# Mutating an antibody Fv against an HTH crp-type domain-containing protein

The starting design was an antibody Fv modelled against an HTH crp-type domain-containing protein from Betaproteobacteria. Every structure and binding outcome here was computed, and none was measured.

Target sequence: MTDKLRTALVAMEEMALLPAPQRVARRLALMAEGYGQWTDAGRSRRVIALSQEELSLMLALSRQTINQILKDLQARGLLQVHRGEIEVCDLPALRAAGG

Starting design: VH: QVQLTESGPGLVAPSQSLSITCTVSGFSLTNNQVHWVRQPPGKGLEWLVVIISDGDASYNSALKSRLSISKDNSKSQVFLKMNSLQTDDTAMYYCARFGYDAYWGQGTTLTVSS VL: DIELTQSPATLSVTPGDSVSLSCRASQSIDAFLHWYQQKSHESPRLLIKYASTLESGIPSRFSGSGSGTDFTLSINSVETEDFGMYFCQQMFTSRSTFGGGTKLEIK

Structure prediction before any mutation:
């Protein structure tokens, strides 16, 4: 019991130490797993019903930080932001960005 | 089919401004990003700017004071403006969409000469 | 900004030779490195994406490897159509950058 709890706490600490961009990419890639098939050149696009405010709360990051990270990922072609939704455009690349 | 096509003035005098247009087809500017990249004759590629779906942009820091980018979603056009042109701004100017695949326009040549 | 240093600047070879081109990043970019070929008066052509993934339609004699800061493009048995310029590009950030290029020319 105590050893299993200690192991879980260390894992949680390590995840909390990841850079914010990696944490965002990781969370979005996990949420997109299992949805749809790649539809553009053998890739599927997946839509996550998630606002930037919700993502901000999930990761304990400011709205400003979330917004900047999402802008970078859009510029790189990994995702697209819509009102109340996030469309994953390149799941393999987004997964890689999450480590 | 994704296509990007650049058009511009060709020849411009020093100190004047450049305005070039990227016309896209096969995708929507409301759902995609567009980059501008230039290539001086016989030299490498230099990234200039990206505009994303909501109209926000990120610029090459060395050129930021001279660059601006905008778009018209309904016309499928992206506009690049560069002020205070000098002869070393002579280059081929490309627009591109990067991501899982890369799509480049054919480029438009700008010559800055007196 | 992240600098990409390509070497050598020029590589002179005979068709049939196998070659390797280097791209080194000034900081870790994980695997977010792409390789392009550019022939005279043409737009760049994507060869390898994400360090090692061959783009559709590119001959299998092209391959890529590396992660972090050191990346290699390999061409097994160079063909006459392969001569031209080769560039690496990082997309680790929205502020993309390109290497200075390697010219592959006939000996």
């Amino acid at each position: 019991m105590t050893d299993k709890l200690r192991t879980a706490l260390v894992a949680m600490e390590e995840m909390a130490l990841l850079p914010a961009p990696q944490r965002v990419a990781r969370r979005l890639a996990l949420m997109a797993e299992g949805y749809g098939q790649w539809t553009d050149a053998g890739r599927s696009r997946r839509v996550i019903a998630l606002s930037q405010e919700e993502l901000s709360l999930m990761l304990a990051l400011s709205r400003q930080t979330i917004n900047q990270i999402l802008k970078d990922l859009q510029a790189r072609g990994l995702l697209q932001v819509h009102r109340g939704e996030i469309e994953v455009c390149d799941l393999p690349a987004l997964r890689a960005a999450g480590g | 089919q994704v296509q990007l096509t650049e058009s511009g003035p060709g020849l411009v005098a020093p100190s004047q401004s450049l305005s070039i247009t990227c016309t896209v087809s096969g995708f929507s500017l409301t759902n995609n990003q567009v980059h501008w990249v230039r290539q001086p004759p016989g030299k490498g590629l230099e990234w200039l700017v990206v505009i994303i779906s909501d109209g926000d942009a990120s610029y090459n820091s060395a050129l930021k004071s001279r660059l601006s980018i905008s778009k018209d979603n309904s016309k499928s056009q992206v506009f690049l403006k560069m002020n205070s042109l000098q002869t070393d701004d002579t280059a081929m100017y490309y627009c591109a969409r990067f991501g899982y695949d890369a799509y480049w326009g054919q480029g438009t040549t700008l010559t800055v000469s007196s | 900004d992240i600098e990409l240093t390509q070497s050598p600047a020029t590589l002179s070879v005979t068709p049939g030779d196998s070659v390797s081109l280097s791209c080194r990043a000034s900081q870790s970019i994980d695997a977010f490195l792409h390789w392009y070929q550019q022939k005279s008066h043409e737009s760049p052509r994507l060869l390898i994406k994400y360090a090692s993934t061959l783009e559709s339609g590119i001959p299998s004699r092209f391959s890529g490897s590396g992660s972090g800061t050191d990346f290699t493009l390999s061409i097994n048995s160079v063909e006459t159509e392969d001569f031209g310029m080769y560039f690496c590009q990082q997309m680790f950030t929205s502020r993309s950058t390109f290497g200075g290029g390697t010219k592959l020319e006939i000996k």

Numbering is sequential along each chain. Binder residues are labelled VH or VL, and all others belong to the target.

VH sat against a target helix, with VH Q33, V50 and I52 gathered around A75 and VH H35 hydrogen-bonded to its backbone. VH D56 paired with K71, while VH S53 reached Q74 and Q80. VL CDR3 met D72 and R76 on the same helix, and VL F32 and Y50 covered a second patch, comprising loop residue D90 and helical residues A93, A96 and A97. Each mutant was made from, and compared with, the best design so far, called the template.

## VL F32M

VL F32, in CDR1, lay against target A96 and A97. Changing it to methionine was predicted to weaken binding greatly. The mutant could not be placed reliably on the target. A flat, rigid ring may cover these small alanines better than a flexible chain does.

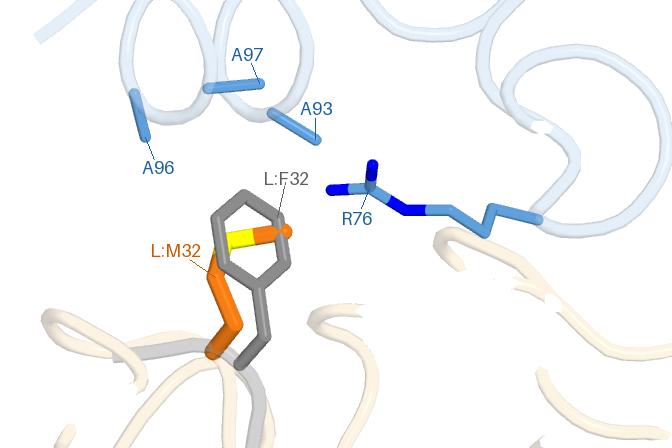
VL F32M is shown near target R76, A93, A96 and A97, with the old side chain gray, the new one orange and target residues blue. The close-ups each come from a single predicted structure, whose polar contacts are dashed; a bond that most other predictions lack is treated as absent in the text.

## VL M91N

VL M91, in CDR3, rested against target R76 and hydrogen-bonded to it through the backbone. Once asparagine was introduced, the modelled interaction weakened. No dependable pose emerged, but the shorter, polar side chain probably could not replace methionine's packing along the arginine.

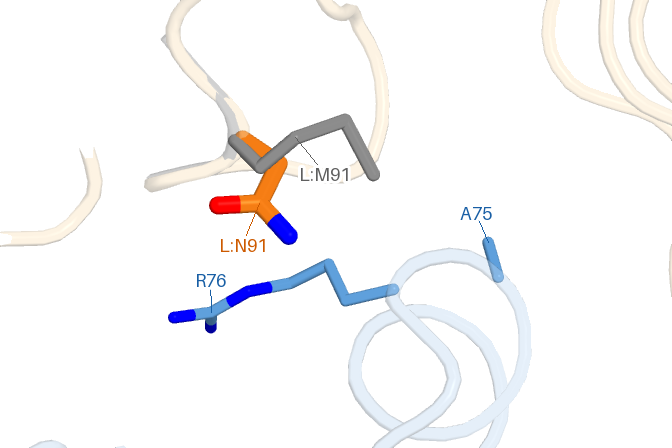
VL M91N is shown beside target A75 and R76.

## VL Y50L

VL Y50, in CDR2, formed a hydrogen bond with target D90 and touched A93. In this binder, leucine sharply reduced predicted binding, leaving the pose uncertain. Leucine has no hydroxyl, a loss that may have mattered because nothing else in this template offered D90 a polar partner.

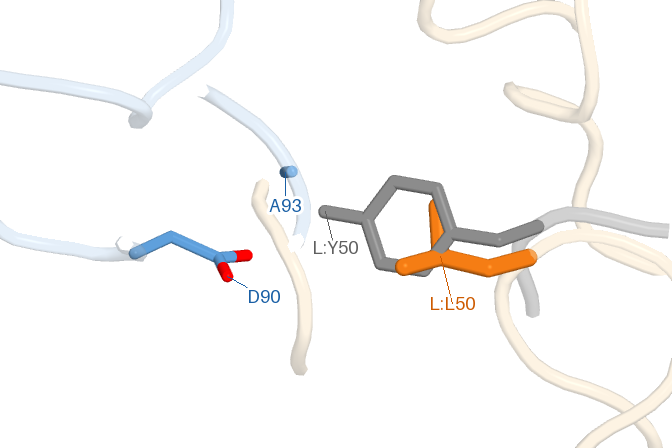
VL Y50L is overlaid on the template's pose beside target D90 and A93.

## VH H35F, R97K and Y100D

VH H35 bonded to the backbone of target A75, VH R97 lay near the like-charged R45, and VH Y100 contacted R43 and D90. Together, the mutations were predicted to weaken binding severely, and no clear arrangement was found. Phenylalanine cannot make histidine's hydrogen bond, and aspartate might repel D90, but the individual effects could not be separated.

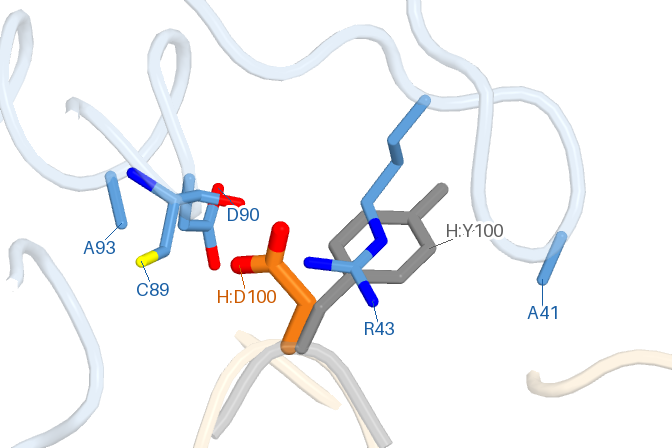
VH Y100D is overlaid on the template's pose near target A41, R43, C89, D90 and A93.

## VH Q33I

VH Q33, in CDR1, sat against target A75. Once isoleucine was introduced, the computed interaction became much weaker, with no trustworthy pose. A side chain that branches close to the backbone may fit poorly where unbranched glutamine had lain.

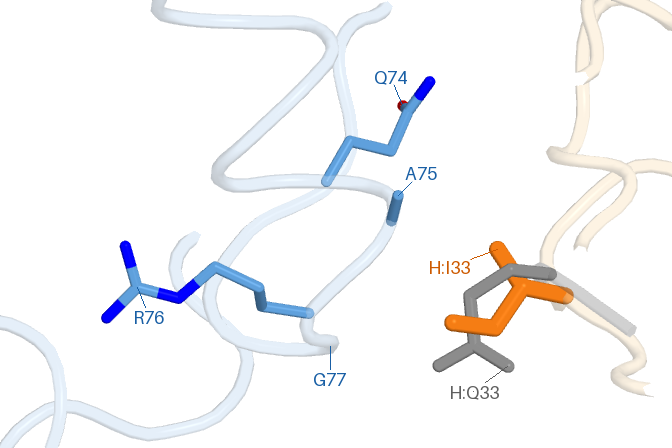
VH Q33I is shown with target Q74, A75, R76 and G77.

## VH Y100A with VL K49R and F92Y

VH Y100 touched target R43 and D90, framework residue VL K49 had no consistent contact, and VL F92 bonded to R76 through its backbone. In this binder, the combination boosted predicted binding, and all three mutations entered the template.

VL R49 now formed a salt bridge with D90. VH A100 still touched D90 but no longer R43, VL Y92 kept the backbone bond, and VH N31 gained a backbone bond to Q80. Arginine's long reach toward the carboxylate is a plausible source of the gain, although no mutant isolated it.

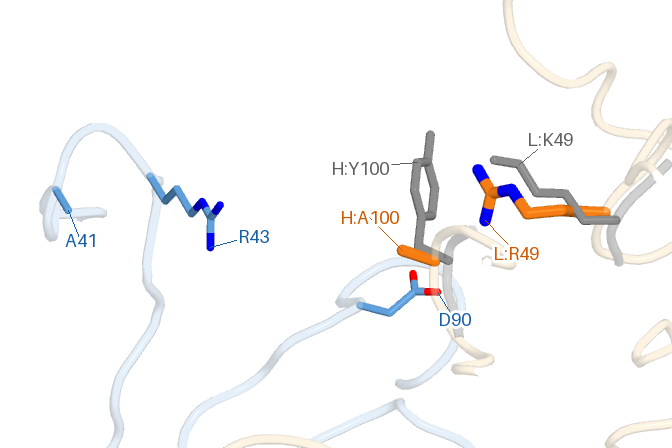
VH Y100A and VL K49R are shown near target A41, R43 and D90.

## VL A31K, Y92L and T93N

VL A31 made no lasting contact, VL Y92 held target R76 by a backbone bond, and VL T93 grazed D72 and R76. The mutations left predicted binding essentially unchanged, and the template was retained.

VL K31 only brushed A96, VL N93 remained peripheral, and VL S94 lost a backbone bond to D72. VL L92 preserved the bond to R76, consistent with a main-chain contact that needs no aromatic ring.

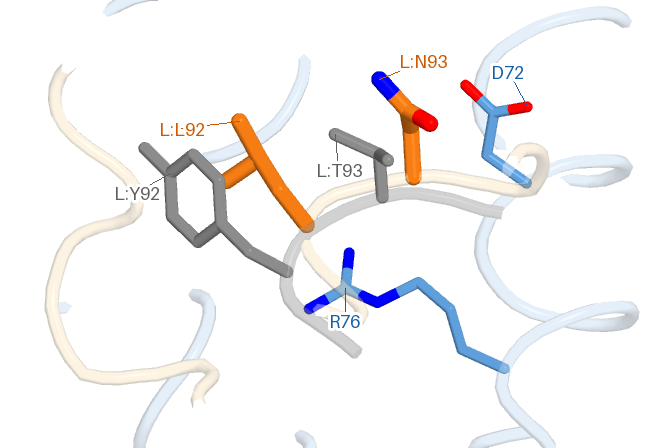
VL Y92L and T93N are shown beside target D72 and R76.

## VH Q33W

VH Q33 still contacted target A75 in the template. Once tryptophan was introduced, the modelled interaction weakened markedly.

The indole lay across K71, Q74 and A75, but the Fv shifted. Although new contacts appeared, including a salt bridge from VH D54 to K71, VH H35 and V50 lost their hold on A75, and VH I52 left Q74. The large ring probably displaced the neighbours that had fitted around the helix.

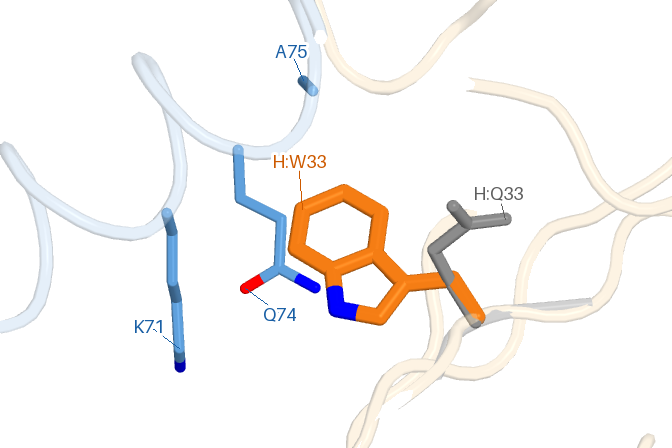
VH Q33W is shown with target K71, Q74 and A75, the old binder overlaid on the new pose.

## VL T93N

VL T93, at the fringe of target D72 and R76, was now mutated alone. In this binder, asparagine did not appreciably alter predicted binding, and it was not carried forward. It made the same glancing contacts, suggesting that this side chain contributed little.

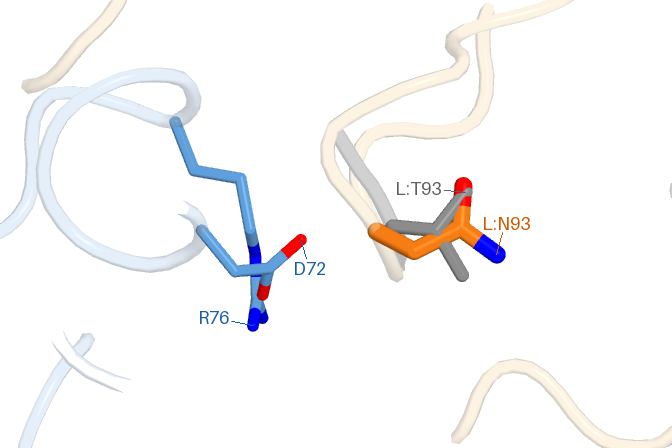
VL T93N is shown near target D72 and R76.

## VH I52L with VL Y50H and S94T

VH I52 spanned target K71, Q74 and A75, VL Y50 engaged D90 and A93, and VL S94 bonded to D72 through both backbone and side chain. The mutations were predicted to weaken binding greatly, and the pose was unresolved. Each was chemically modest, but reshaping separate parts of the interface together may have spoiled the fit.

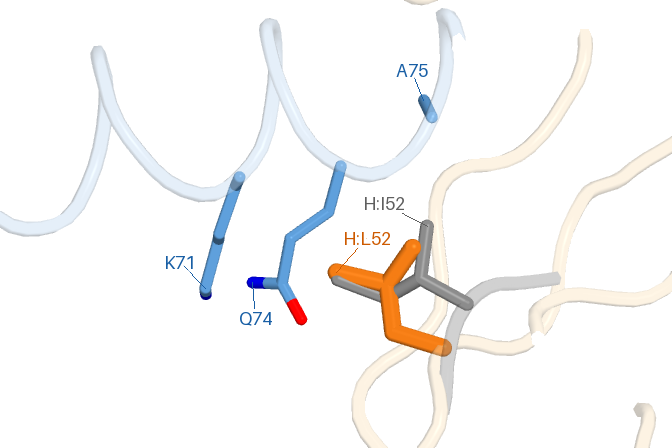
VH I52L is shown against target K71, Q74 and A75.

## VL Y50L in the template carrying VL R49

VL Y50 still hydrogen-bonded to target D90 and touched A93. Once leucine was introduced here, the predicted interaction strengthened, and this mutant became the template.

VL L50 nestled against P92 and A93. VH A100 gained a backbone bond to D90, VH D54 paired with K71, and VL F32 reached A93, while VH N31 lost its bond to Q80. The same mutation had been very damaging in the starting design's prediction. With VL R49 now serving D90, the hydroxyl was probably dispensable, freeing this position for nonpolar packing, though the other inherited mutations may also have contributed.

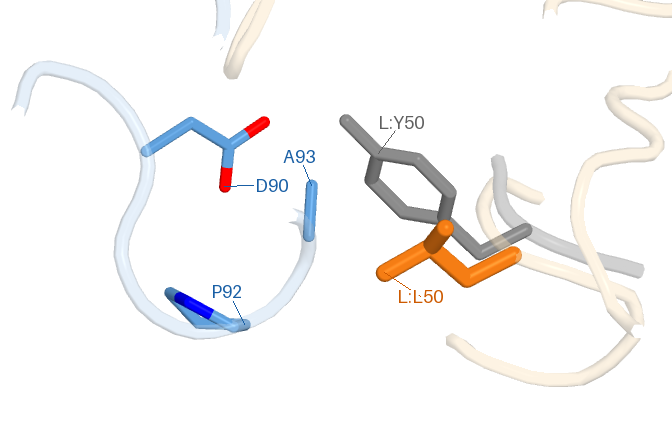
VL Y50L is shown with target D90, P92 and A93.

## VL L50P, Y92H and S94T

VL L50 covered target P92 and A93, VL Y92 bonded to R76, and VL S94 bonded to D72. In this binder, the mutations strongly reduced computed binding.

VL H92 and T94 preserved their hydrogen bonds, but VL P50 made no stable contact. Bonds from VH S53 to Q80 and VH A100 to D90 disappeared, although VH N31 gained bonds to Q80 and H82. Lost leucine packing is a likely contributor, but proline was not tested alone.

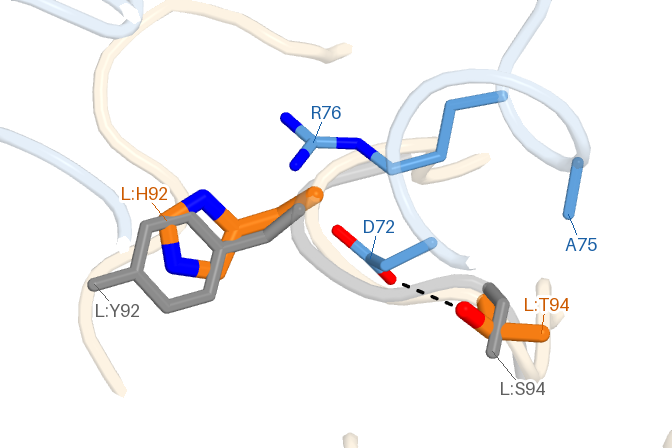
VL S94T and Y92H are shown near target D72, A75 and R76.

## VH S53K and D54R with VL F32W

VH S53 bonded to target Q74 and Q80, VH D54 paired with K71, and VL F32 covered A93, A96 and A97. The mutations were predicted to weaken binding drastically, and no reliable complex was obtained. Added positive charge near K71 and a bulkier ring on the alanines could each have been responsible.

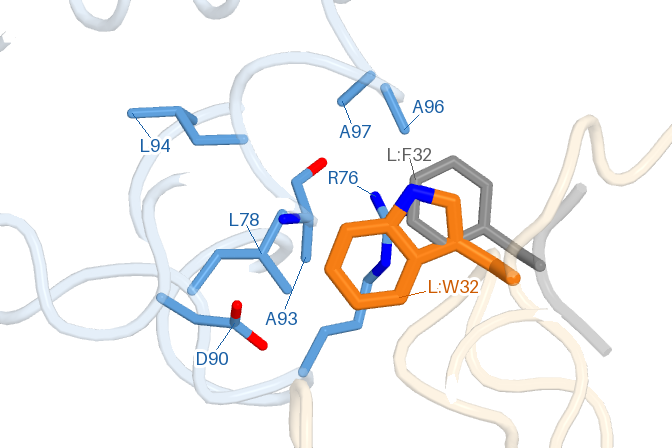
VL F32W is overlaid on the template's pose among target residues including R76, A93, A96 and A97.

## VL Y92D

VL Y92 engaged target R76 through its backbone. Once aspartate was introduced, the modelled interaction weakened greatly, and the binder's placement became uncertain. The contacts do not explain this, since an acid might be expected to suit arginine. Phenylalanine, tyrosine and leucine had all been accommodated, so a large, mostly nonpolar side chain may support the loop.

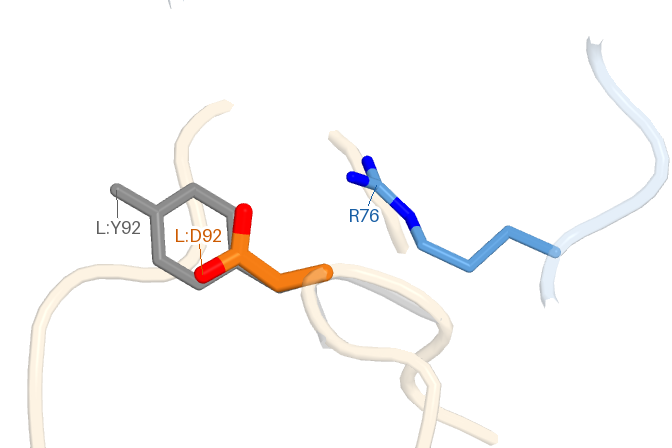
VL Y92D is overlaid on the template's pose beside target R76.

## VH G99F

VH G99, in CDR3, only skimmed target R76, G77 and D90. In this binder, phenylalanine sharply reduced predicted binding.

The ring contacted G77 and C89, and the Fv moved. New bonds formed to N67 and K71, but VH Q33, H35 and V50 all lost their contacts with A75. Glycine's small size had probably allowed the close approach.

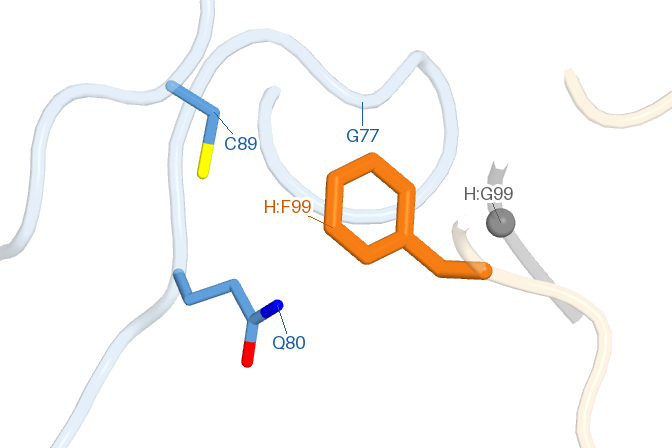
VH G99F is shown with target G77, Q80 and C89, the old binder overlaid on the new pose.

## VH N32S and G99N with VL F32Y

VH N32 lightly touched target Q80, VH G99 skimmed R76, G77 and D90, and VL F32 covered the alanine patch. The mutations were predicted to weaken binding.

VH S32 gained a backbone bond to Q80, and VL Y32 kept its packing while bonding to the backbone of A93 and A97. VH N99 made only marginal contact, however, and VH A100 lost its backbone bond to D90. Replacing glycine may have disturbed CDR3 enough to outweigh the new bonds, though the cause was not isolated.

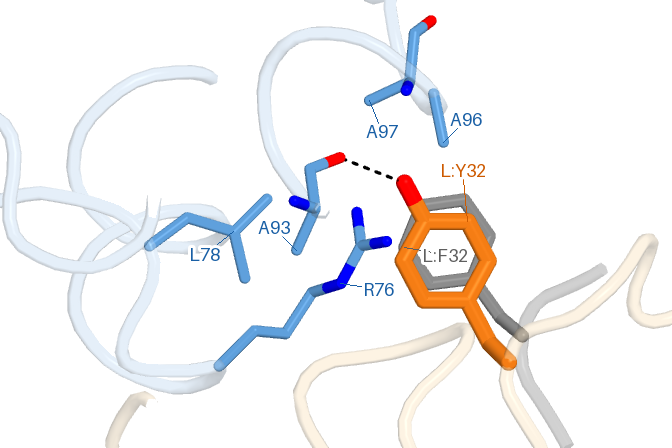
VL F32Y is shown near target R76, L78, A93, A96 and A97.

## The design with VH Y100A and VL K49R, Y50L and F92Y

The best design carried these four mutations. It had a confidently modelled interface and was predicted to bind far better than the starting design.

Final design: VH: QVQLTESGPGLVAPSQSLSITCTVSGFSLTNNQVHWVRQPPGKGLEWLVVIISDGDASYNSALKSRLSISKDNSKSQVFLKMNSLQTDDTAMYYCARFGADAYWGQGTTLTVSS VL: DIELTQSPATLSVTPGDSVSLSCRASQSIDAFLHWYQQKSHESPRLLIRLASTLESGIPSRFSGSGSGTDFTLSINSVETEDFGMYFCQQMYTSRSTFGGGTKLEIK

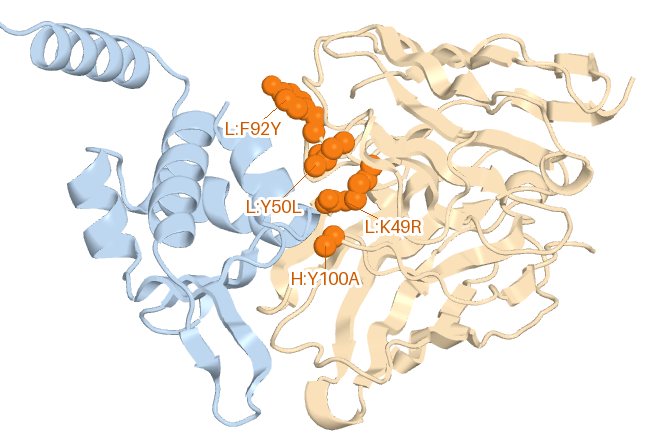
The final complex is shown with the target pale blue, the binder pale orange and side chains that differ from the start as orange spheres.

## What this target wants from a binder

The predictions favor a close fit around target A75, supplied by VH Q33, H35, V50 and I52, with glycine at VH 99 leaving room. Polar partners surround this centre: acidic VH D54 and D56 for K71, and small hydroxyl side chains at VH 53 for Q74 and Q80 and at VL 94 for D72. Target R76 takes backbone bonds from VL 91 and 92, where methionine and a large, mostly nonpolar residue, respectively, were favored.

On the second patch, the predictions favor phenylalanine at VL 32 over the alanines, and arginine at VL 49 together with alanine at VH 100 beside D90. Leucine at VL 50 was preferred to tyrosine only once D90 had another polar partner. They disfavor bulky replacements at VH 33 or 99, early branching at VH 33, aspartate at VL 92 and, less certainly, proline at VL 50 or positive charge near K71. New contacts did not compensate for losing the modelled fit around A75.